# Changing a nanobody against a DUF1330 protein

The surface this nanobody covers is mostly helical, with hydrophobic side chains bordered by charged ones and with nearby strands contributing at the edge. It belongs to a DUF1330 domain-containing protein from Pelistega ratti.

Target sequence: MAAYIVMHIEVSNPAQYEQYKVLSSLAMKAHDAKILVRGGEEIVLEGESLKRTVIMEFPSVKAAQSFYHSSQYRRARNVREGAAKVDMCIIQGI

Starting nanobody: QVQLVESGGGLVQAGGTLKLSCAASGSRVNILLMAWYRQAPGKQRELVASIFDDGDIDYADSVKGRFTISKDNAENTLYLRMNSLKPEDTAVYYCKAIAFERDELVNYWGQGTQVTVSS

The predicted pose of the binder on its target:
């Protein structure tokens, strides 16, 4: 069953965040991540805006965990430090 | 090595249109992102728009709906079409490229082109 990484990001330093986007893209390619949503337009139906949303699909929870803890993505996370407030989780799909 | 050369800046009346170009040369680098930044006098350089190698595009809120970024991959040229220009769009506009070289990200900047919007 597929698993998903869901991120909600409030970007405070766009220039620094661009560096993260490049490094995270390389990490996604290295781990066969399938990008489903990457900062797409949001239509708020209830509650507050979730700001920027990213959704990635993986073949399993274990694959998603491996991506998150990989050296490639850790490097991207380090570059992101201070440039955004991030809420991020892995969700088991149906 | 990447070299970026901007062109198309100038003086324009409010409400007008300009099209900026950025020619990238210095082949064999893997360019992953190209962007336009701008810097008004006394202000920090800010992101205007970016385009990723997979076609993902971002715009600053202040330019959404008025500016369009595009890239001609055959000519390795980045464009910025600026419509409905306002005096607050007055700035030096810089082209930026991010390449992946020897396991490192490398940022390249152009020299900038002046855009002046008169009221």

All structures and binding effects here come from computation, not experiment. Each variant is built on the best design so far, called the reference, and compared with it. Every change is in the nanobody, and numbering runs sequentially along each chain instead of following an antibody scheme.

1. Q: Are valine 29 to alanine and valine 106 to alanine bad news for binding? A: No, predicted binding rises, and this variant becomes the reference. Neither position, in CDR1 and CDR3 respectively, holds a lasting contact before or after. The nanobody's Phe100 newly meets the target's Leu23, so the benefit may be indirect.

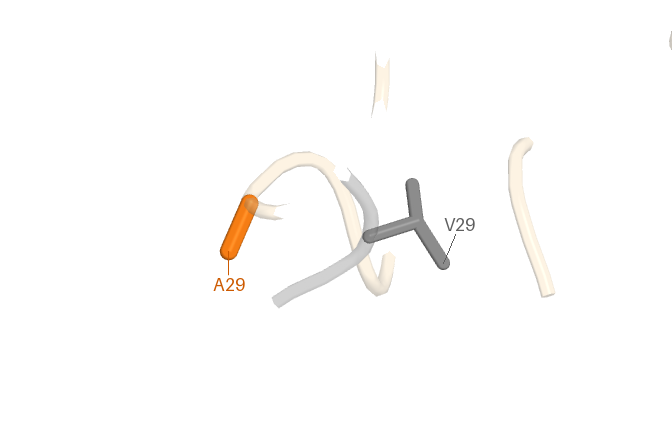
Valine 29 to alanine, with no target residue close enough to draw; close-ups show old side chains in gray, new ones in orange and target residues in blue. In every panel, a dashed line is a polar contact in that particular model; the text goes by what most predictions agree on, which may be fewer bonds.

2. Q: Up, down or flat: binding after phenylalanine 52 to leucine in CDR2? A: Up, in the prediction, making this the new reference. The ring lies against the target's Lys21, Val22, Ser25 and Arg38, while leucine keeps only Val22. Lost contacts don't explain a gain, though a smaller hydrophobic side chain may fit more comfortably.

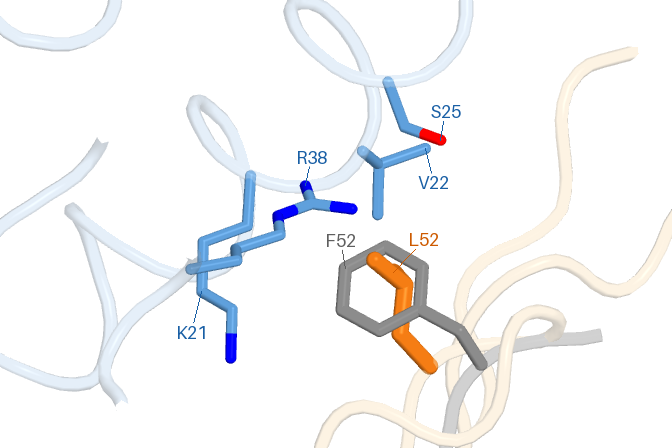
Phenylalanine 52 to leucine, with the target's Lys21, Val22, Ser25 and Arg38.

3. Q: True or false: with aspartate 103 to glycine and asparagine 107 to aspartate, the variant binds about as well as the reference? A: False; it is predicted to bind worse. In CDR3, position 103 keeps its backbone hydrogen bond to the target's Arg75 but loses the salt bridge, which the nanobody's Glu104 picks up. Position 107 loses its hydrogen bond to the target's Gln19. Either change could be responsible.

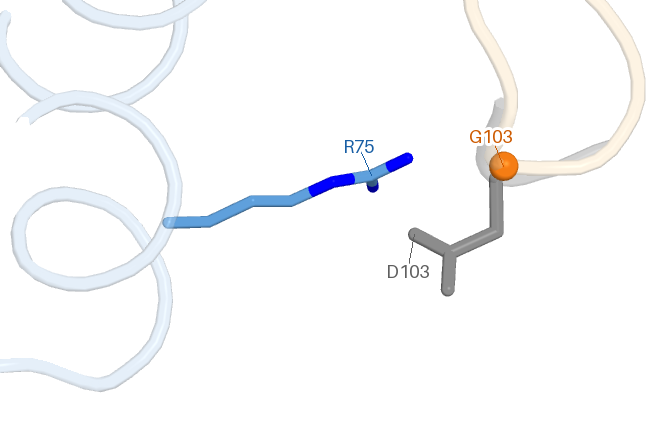
Aspartate 103 to glycine, with the target's Arg75.

4. Q: What is the effect of aspartate 53 to glutamate with aspartate 103 to serine? A: Neutral, as modelled, so the reference stays. Glu53 in CDR2 preserves the salt bridge to the target's Lys29. Ser103 keeps the backbone bond to the target's Arg75, and neighbouring Glu104 again supplies the charge, apparently covering for the missing aspartate.

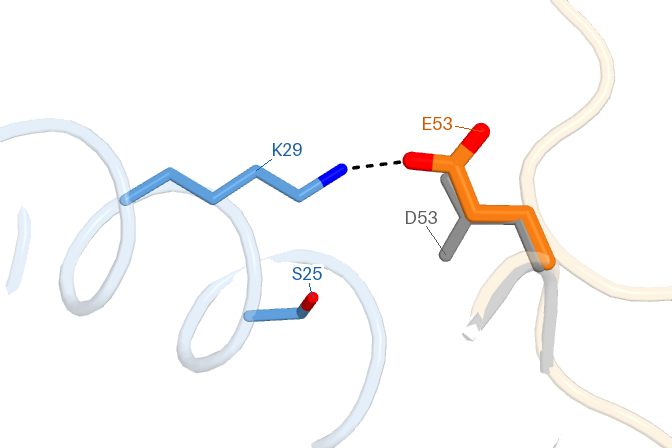
Aspartate 53 to glutamate, with the target's Ser25 and Lys29.

5. Q: Does aspartate 54 to serine spell trouble for binding? A: No, predicted binding is about the same. This CDR2 position gives up its salt bridge to the target's Arg38. Meanwhile the target's Lys21 trades a bridge with the nanobody's Asp56 for a hydrogen bond with its Ser50. These charge pairs seem dispensable.

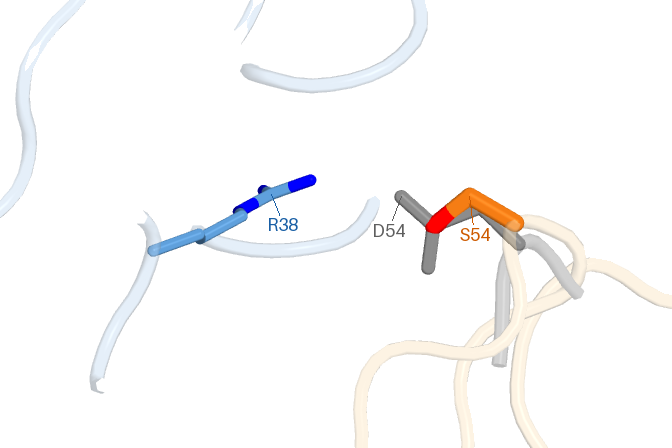
Aspartate 54 to serine, with the target's Arg38.

6. Q: Does binding go up, down or nowhere after isoleucine 98 to lysine? A: Far down, in the prediction. Ile98 in CDR3 rests against the target's Glu18 and Val22. With lysine, the complex cannot be modelled reliably, so its new contacts are unknown. A charge is probably costly against the hydrophobic valine.

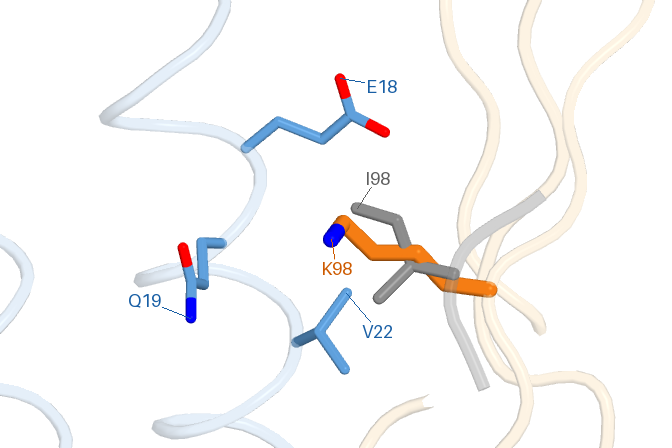
Isoleucine 98 to lysine, with the target's Glu18, Gln19 and Val22.

7. Q: Leucine 52 to glutamate plus leucine 105 to proline leaves binding about equal: true or false? A: False; predicted binding is far worse. Glu52 leaves the target's Val22 for salt bridges to its Lys21 and Arg38 and a hydrogen bond to its Ser25. In CDR3, Leu105 covers the target's Gln19, Val22 and Leu23, but proline reaches only Leu23. The new polar bonds apparently cannot make up for lost hydrophobic cover.

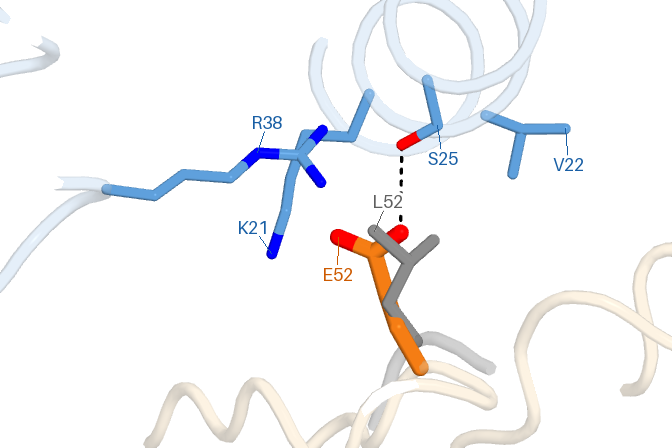
Leucine 52 to glutamate, with the target's Lys21, Val22, Ser25 and Arg38.

8. Q: What is the effect of aspartate 54 to tyrosine with asparagine 107 to serine? A: Negative, by computation. The bonds to the target's Arg38 and Gln19 vanish without replacement, as does the bridge from the nanobody's Asp53 to the target's Lys29. Serine at 54 is tolerated, so that position's lost charge alone is an unlikely cause.

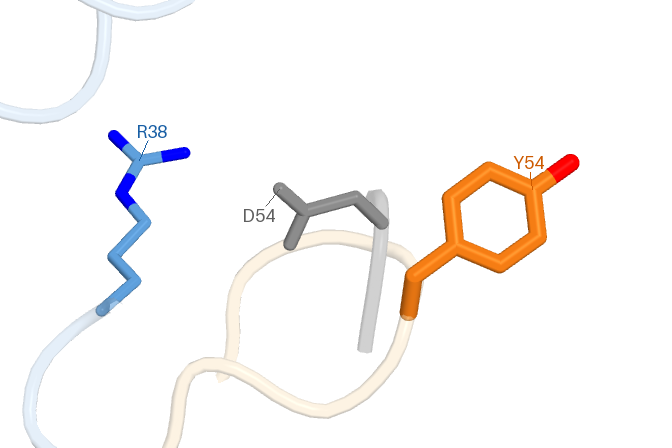
Aspartate 54 to tyrosine, with the target's Arg38.

9. Q: Is glutamate 104 to aspartate bad news? A: No, the prediction is neutral. In the reference, this CDR3 glutamate only grazes the target's Arg75, whereas aspartate forms a salt bridge. The nanobody's Asp103 already pairs with that arginine, so another acid may add little.

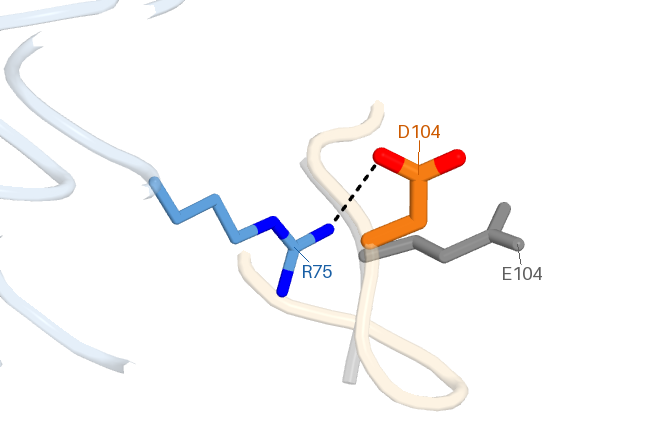
Glutamate 104 to aspartate, with the target's Arg75.

10. Q: Up, down or flat after serine 50 to asparagine and asparagine 107 to tyrosine? A: Flat, as modelled. In CDR2, Asn50 hydrogen-bonds to the target's Glu18 and Lys21, which serine only brushes. But Tyr107 drops the bond to the target's Gln19, and the nanobody's Ile98 loses touch with Glu18. Gains and losses may cancel.

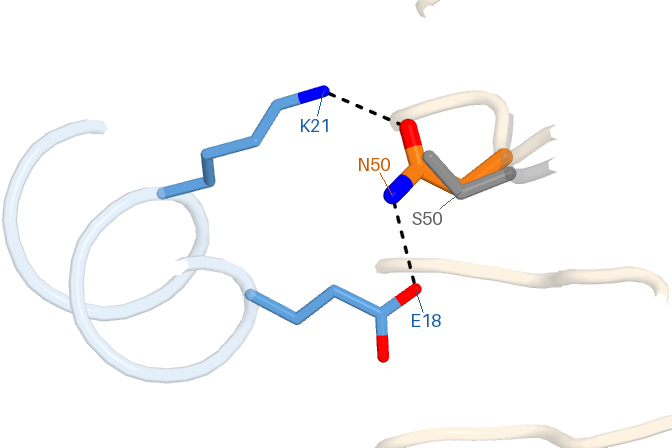
Serine 50 to asparagine, with the target's Glu18 and Lys21.

11. Q: True or false: serine 50 to valine with leucine 52 to valine roughly matches the reference? A: True, in predicted binding. Val50 makes little contact, like the serine, and position 52 shifts from the target's Val22 to its Lys21. The nanobody's Asn107 also loses its bond to the target's Gln19, suggesting that bond is not essential.

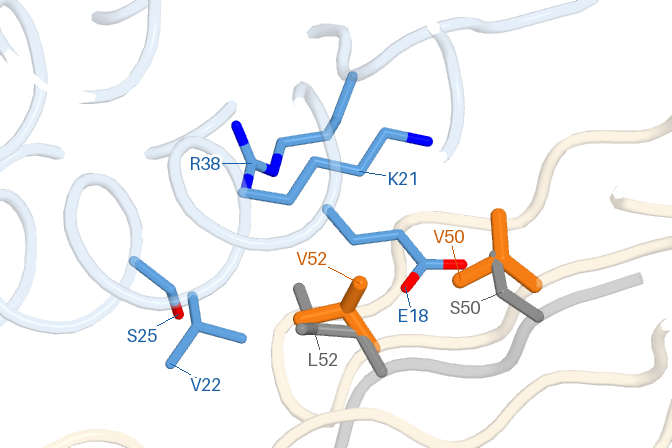
Leucine 52 to valine and serine 50 to valine, with the target's Glu18, Lys21, Val22, Ser25 and Arg38.

12. Q: How does leucine 105 to histidine affect binding? A: Negatively, and the predicted loss is large. Leucine fits against the target's Gln19, Val22 and Leu23, while histidine merely skims its Leu23 and Arg75. The nanobody's Phe100 loses Leu23 too. A flat, polar ring seems a poor substitute on this hydrophobic patch.

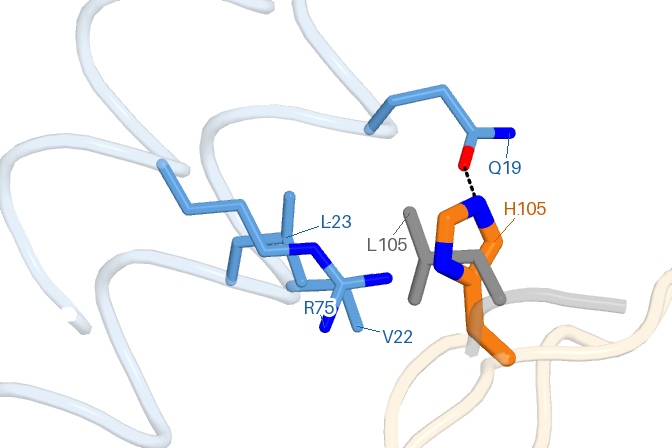
Leucine 105 to histidine, with the target's Gln19, Val22, Leu23 and Arg75.

13. Q: Do aspartate 56 to asparagine and aspartate 103 to tyrosine hurt binding? A: No, predicted binding improves, and this becomes the reference. In CDR2, position 56 trades salt bridges to the target's Lys21, Arg38 and Arg52 for a hydrogen bond to Arg38's backbone. Tyr103 keeps the backbone bond to the target's Arg75, with the nanobody's Glu104 taking over the bridge. Shedding charge may make these residues cheaper to pull out of water, but neither change is tested alone.

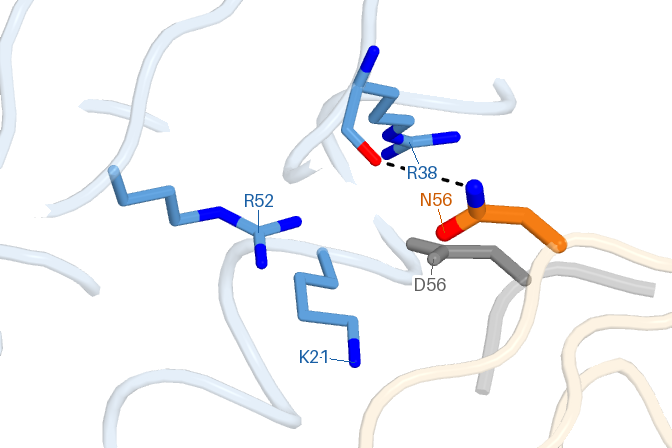
Aspartate 56 to asparagine, with the target's Lys21, Arg38 and Arg52.

14. Q: Which way does binding move after serine 50 to glycine and isoleucine 98 to serine? A: Sharply down, as computed. Gly50 loses the hydrogen bond serine now makes to the target's Lys21, and Ser98 scarcely reaches the target's Val22, which isoleucine covers. Given the lysine result, position 98 is the likelier cause.

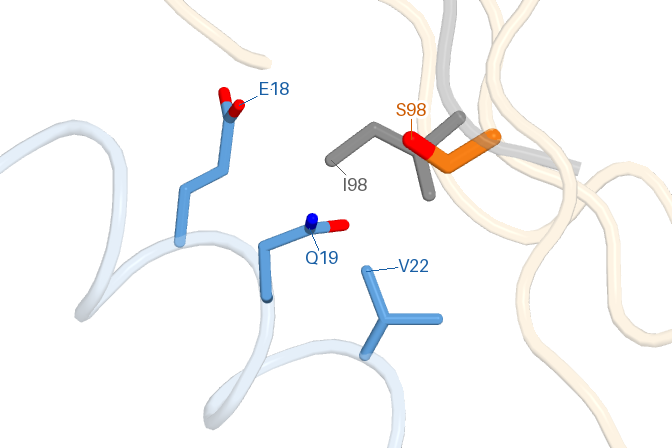
Isoleucine 98 to serine, with the target's Glu18, Gln19 and Val22.

15. Q: Phenylalanine 100 to threonine binds about like the reference: true or false? A: False; it is predicted to bind worse. The CDR3 ring leans on the target's Leu26, which threonine hardly reaches. Hydrophobic bulk appears useful here.

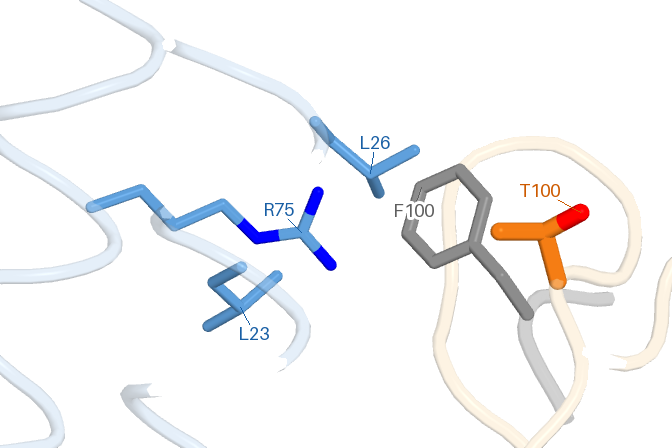
Phenylalanine 100 to threonine, with the target's Leu23, Leu26 and Arg75.

16. Q: What is the effect of tyrosine 103 to glycine? A: Neutral, in the model, and tyrosine stays. The backbone bond to the target's Arg75 survives without a side chain. This hints that the earlier paired changes at 103 owe more to their partners: Asn56 for the gain, Asp107 for the loss.

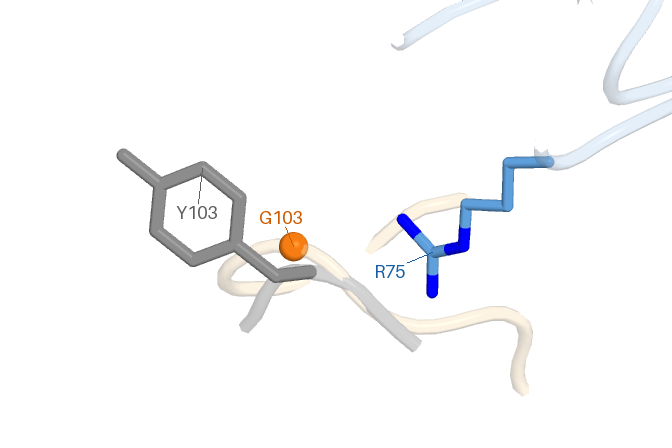
Tyrosine 103 to glycine, with the target's Arg75.

17. Q: Are serine 50 to threonine and leucine 105 to glutamine bad news? A: Yes, predicted binding suffers badly. Thr50 keeps the bond to the target's Lys21. Gln105 hydrogen-bonds to the target's Gln19 but abandons its Val22 and Leu23, and the loop's bonds to the target's Arg75 disappear. As with histidine, losing the leucine is the probable cause.

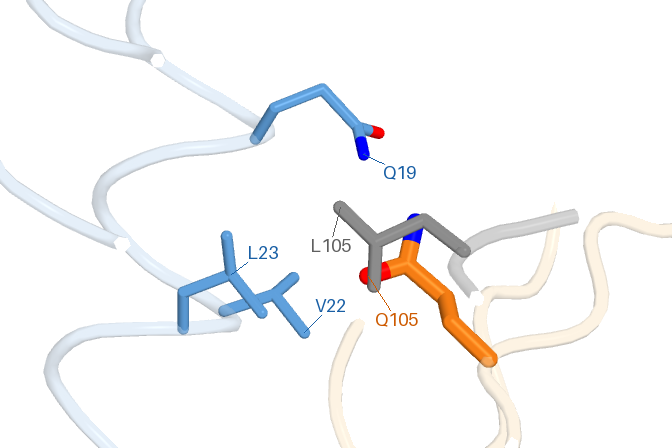
Leucine 105 to glutamine, with the target's Gln19, Val22 and Leu23.

18. Q: Up, down or flat after leucine 52 to tyrosine and aspartate 54 to arginine? A: Far down, by prediction, with no trustworthy model of the complex. Both original residues sit loosely near the target's Arg38. A bulky ring might crowd the site, and arginine might be repelled, but neither explanation can be checked.

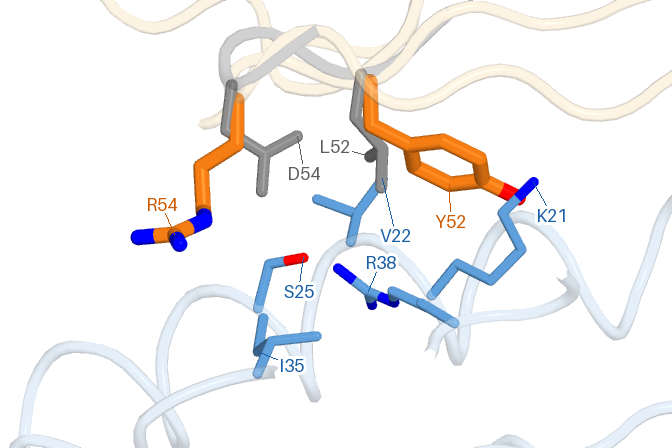
Aspartate 54 to arginine and leucine 52 to tyrosine, laid onto the reference's pose, with the target's Lys21, Val22, Ser25, Ile35 and Arg38.

The best design overall is variant 13, carrying Ala29, Leu52, Asn56, Tyr103 and Ala106. It is predicted to bind far better than the start, with a confidently modelled interface.

Final nanobody: QVQLVESGGGLVQAGGTLKLSCAASGSRANILLMAWYRQAPGKQRELVASILDDGNIDYADSVKGRFTISKDNAENTLYLRMNSLKPEDTAVYYCKAIAFERYELANYWGQGTQVTVSS

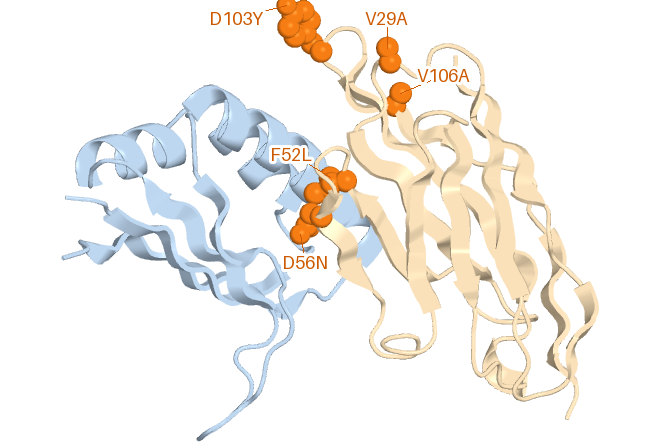
The final complex, with the target in pale blue, the nanobody in pale orange and side chains that differ from the start as orange spheres.

What does this target want? Above all, the predictions favor hydrophobic cover for its Val22, Leu23 and Leu26: isoleucine at nanobody position 98, leucine at 105 and a large ring at 100. The nanobody's Leu32 and Leu33 share that patch but go untested. At 52, they favor a modest aliphatic side chain over phenylalanine.

The polar rim looks more forgiving. Nanobody position 103 works through its backbone, with a nearby acid pairing with the target's Arg75. Asparagine suits 56, and 50 accepts several small side chains. The final model also pairs the nanobody's Asp58 with the target's Lys21 and Arg52, and its Lys96 with the target's Glu18, though neither position is varied.

The predictions argue against polar or charged replacements at 98 and 105, against shrinking 100, and against assuming that extra salt bridges bring tighter binding.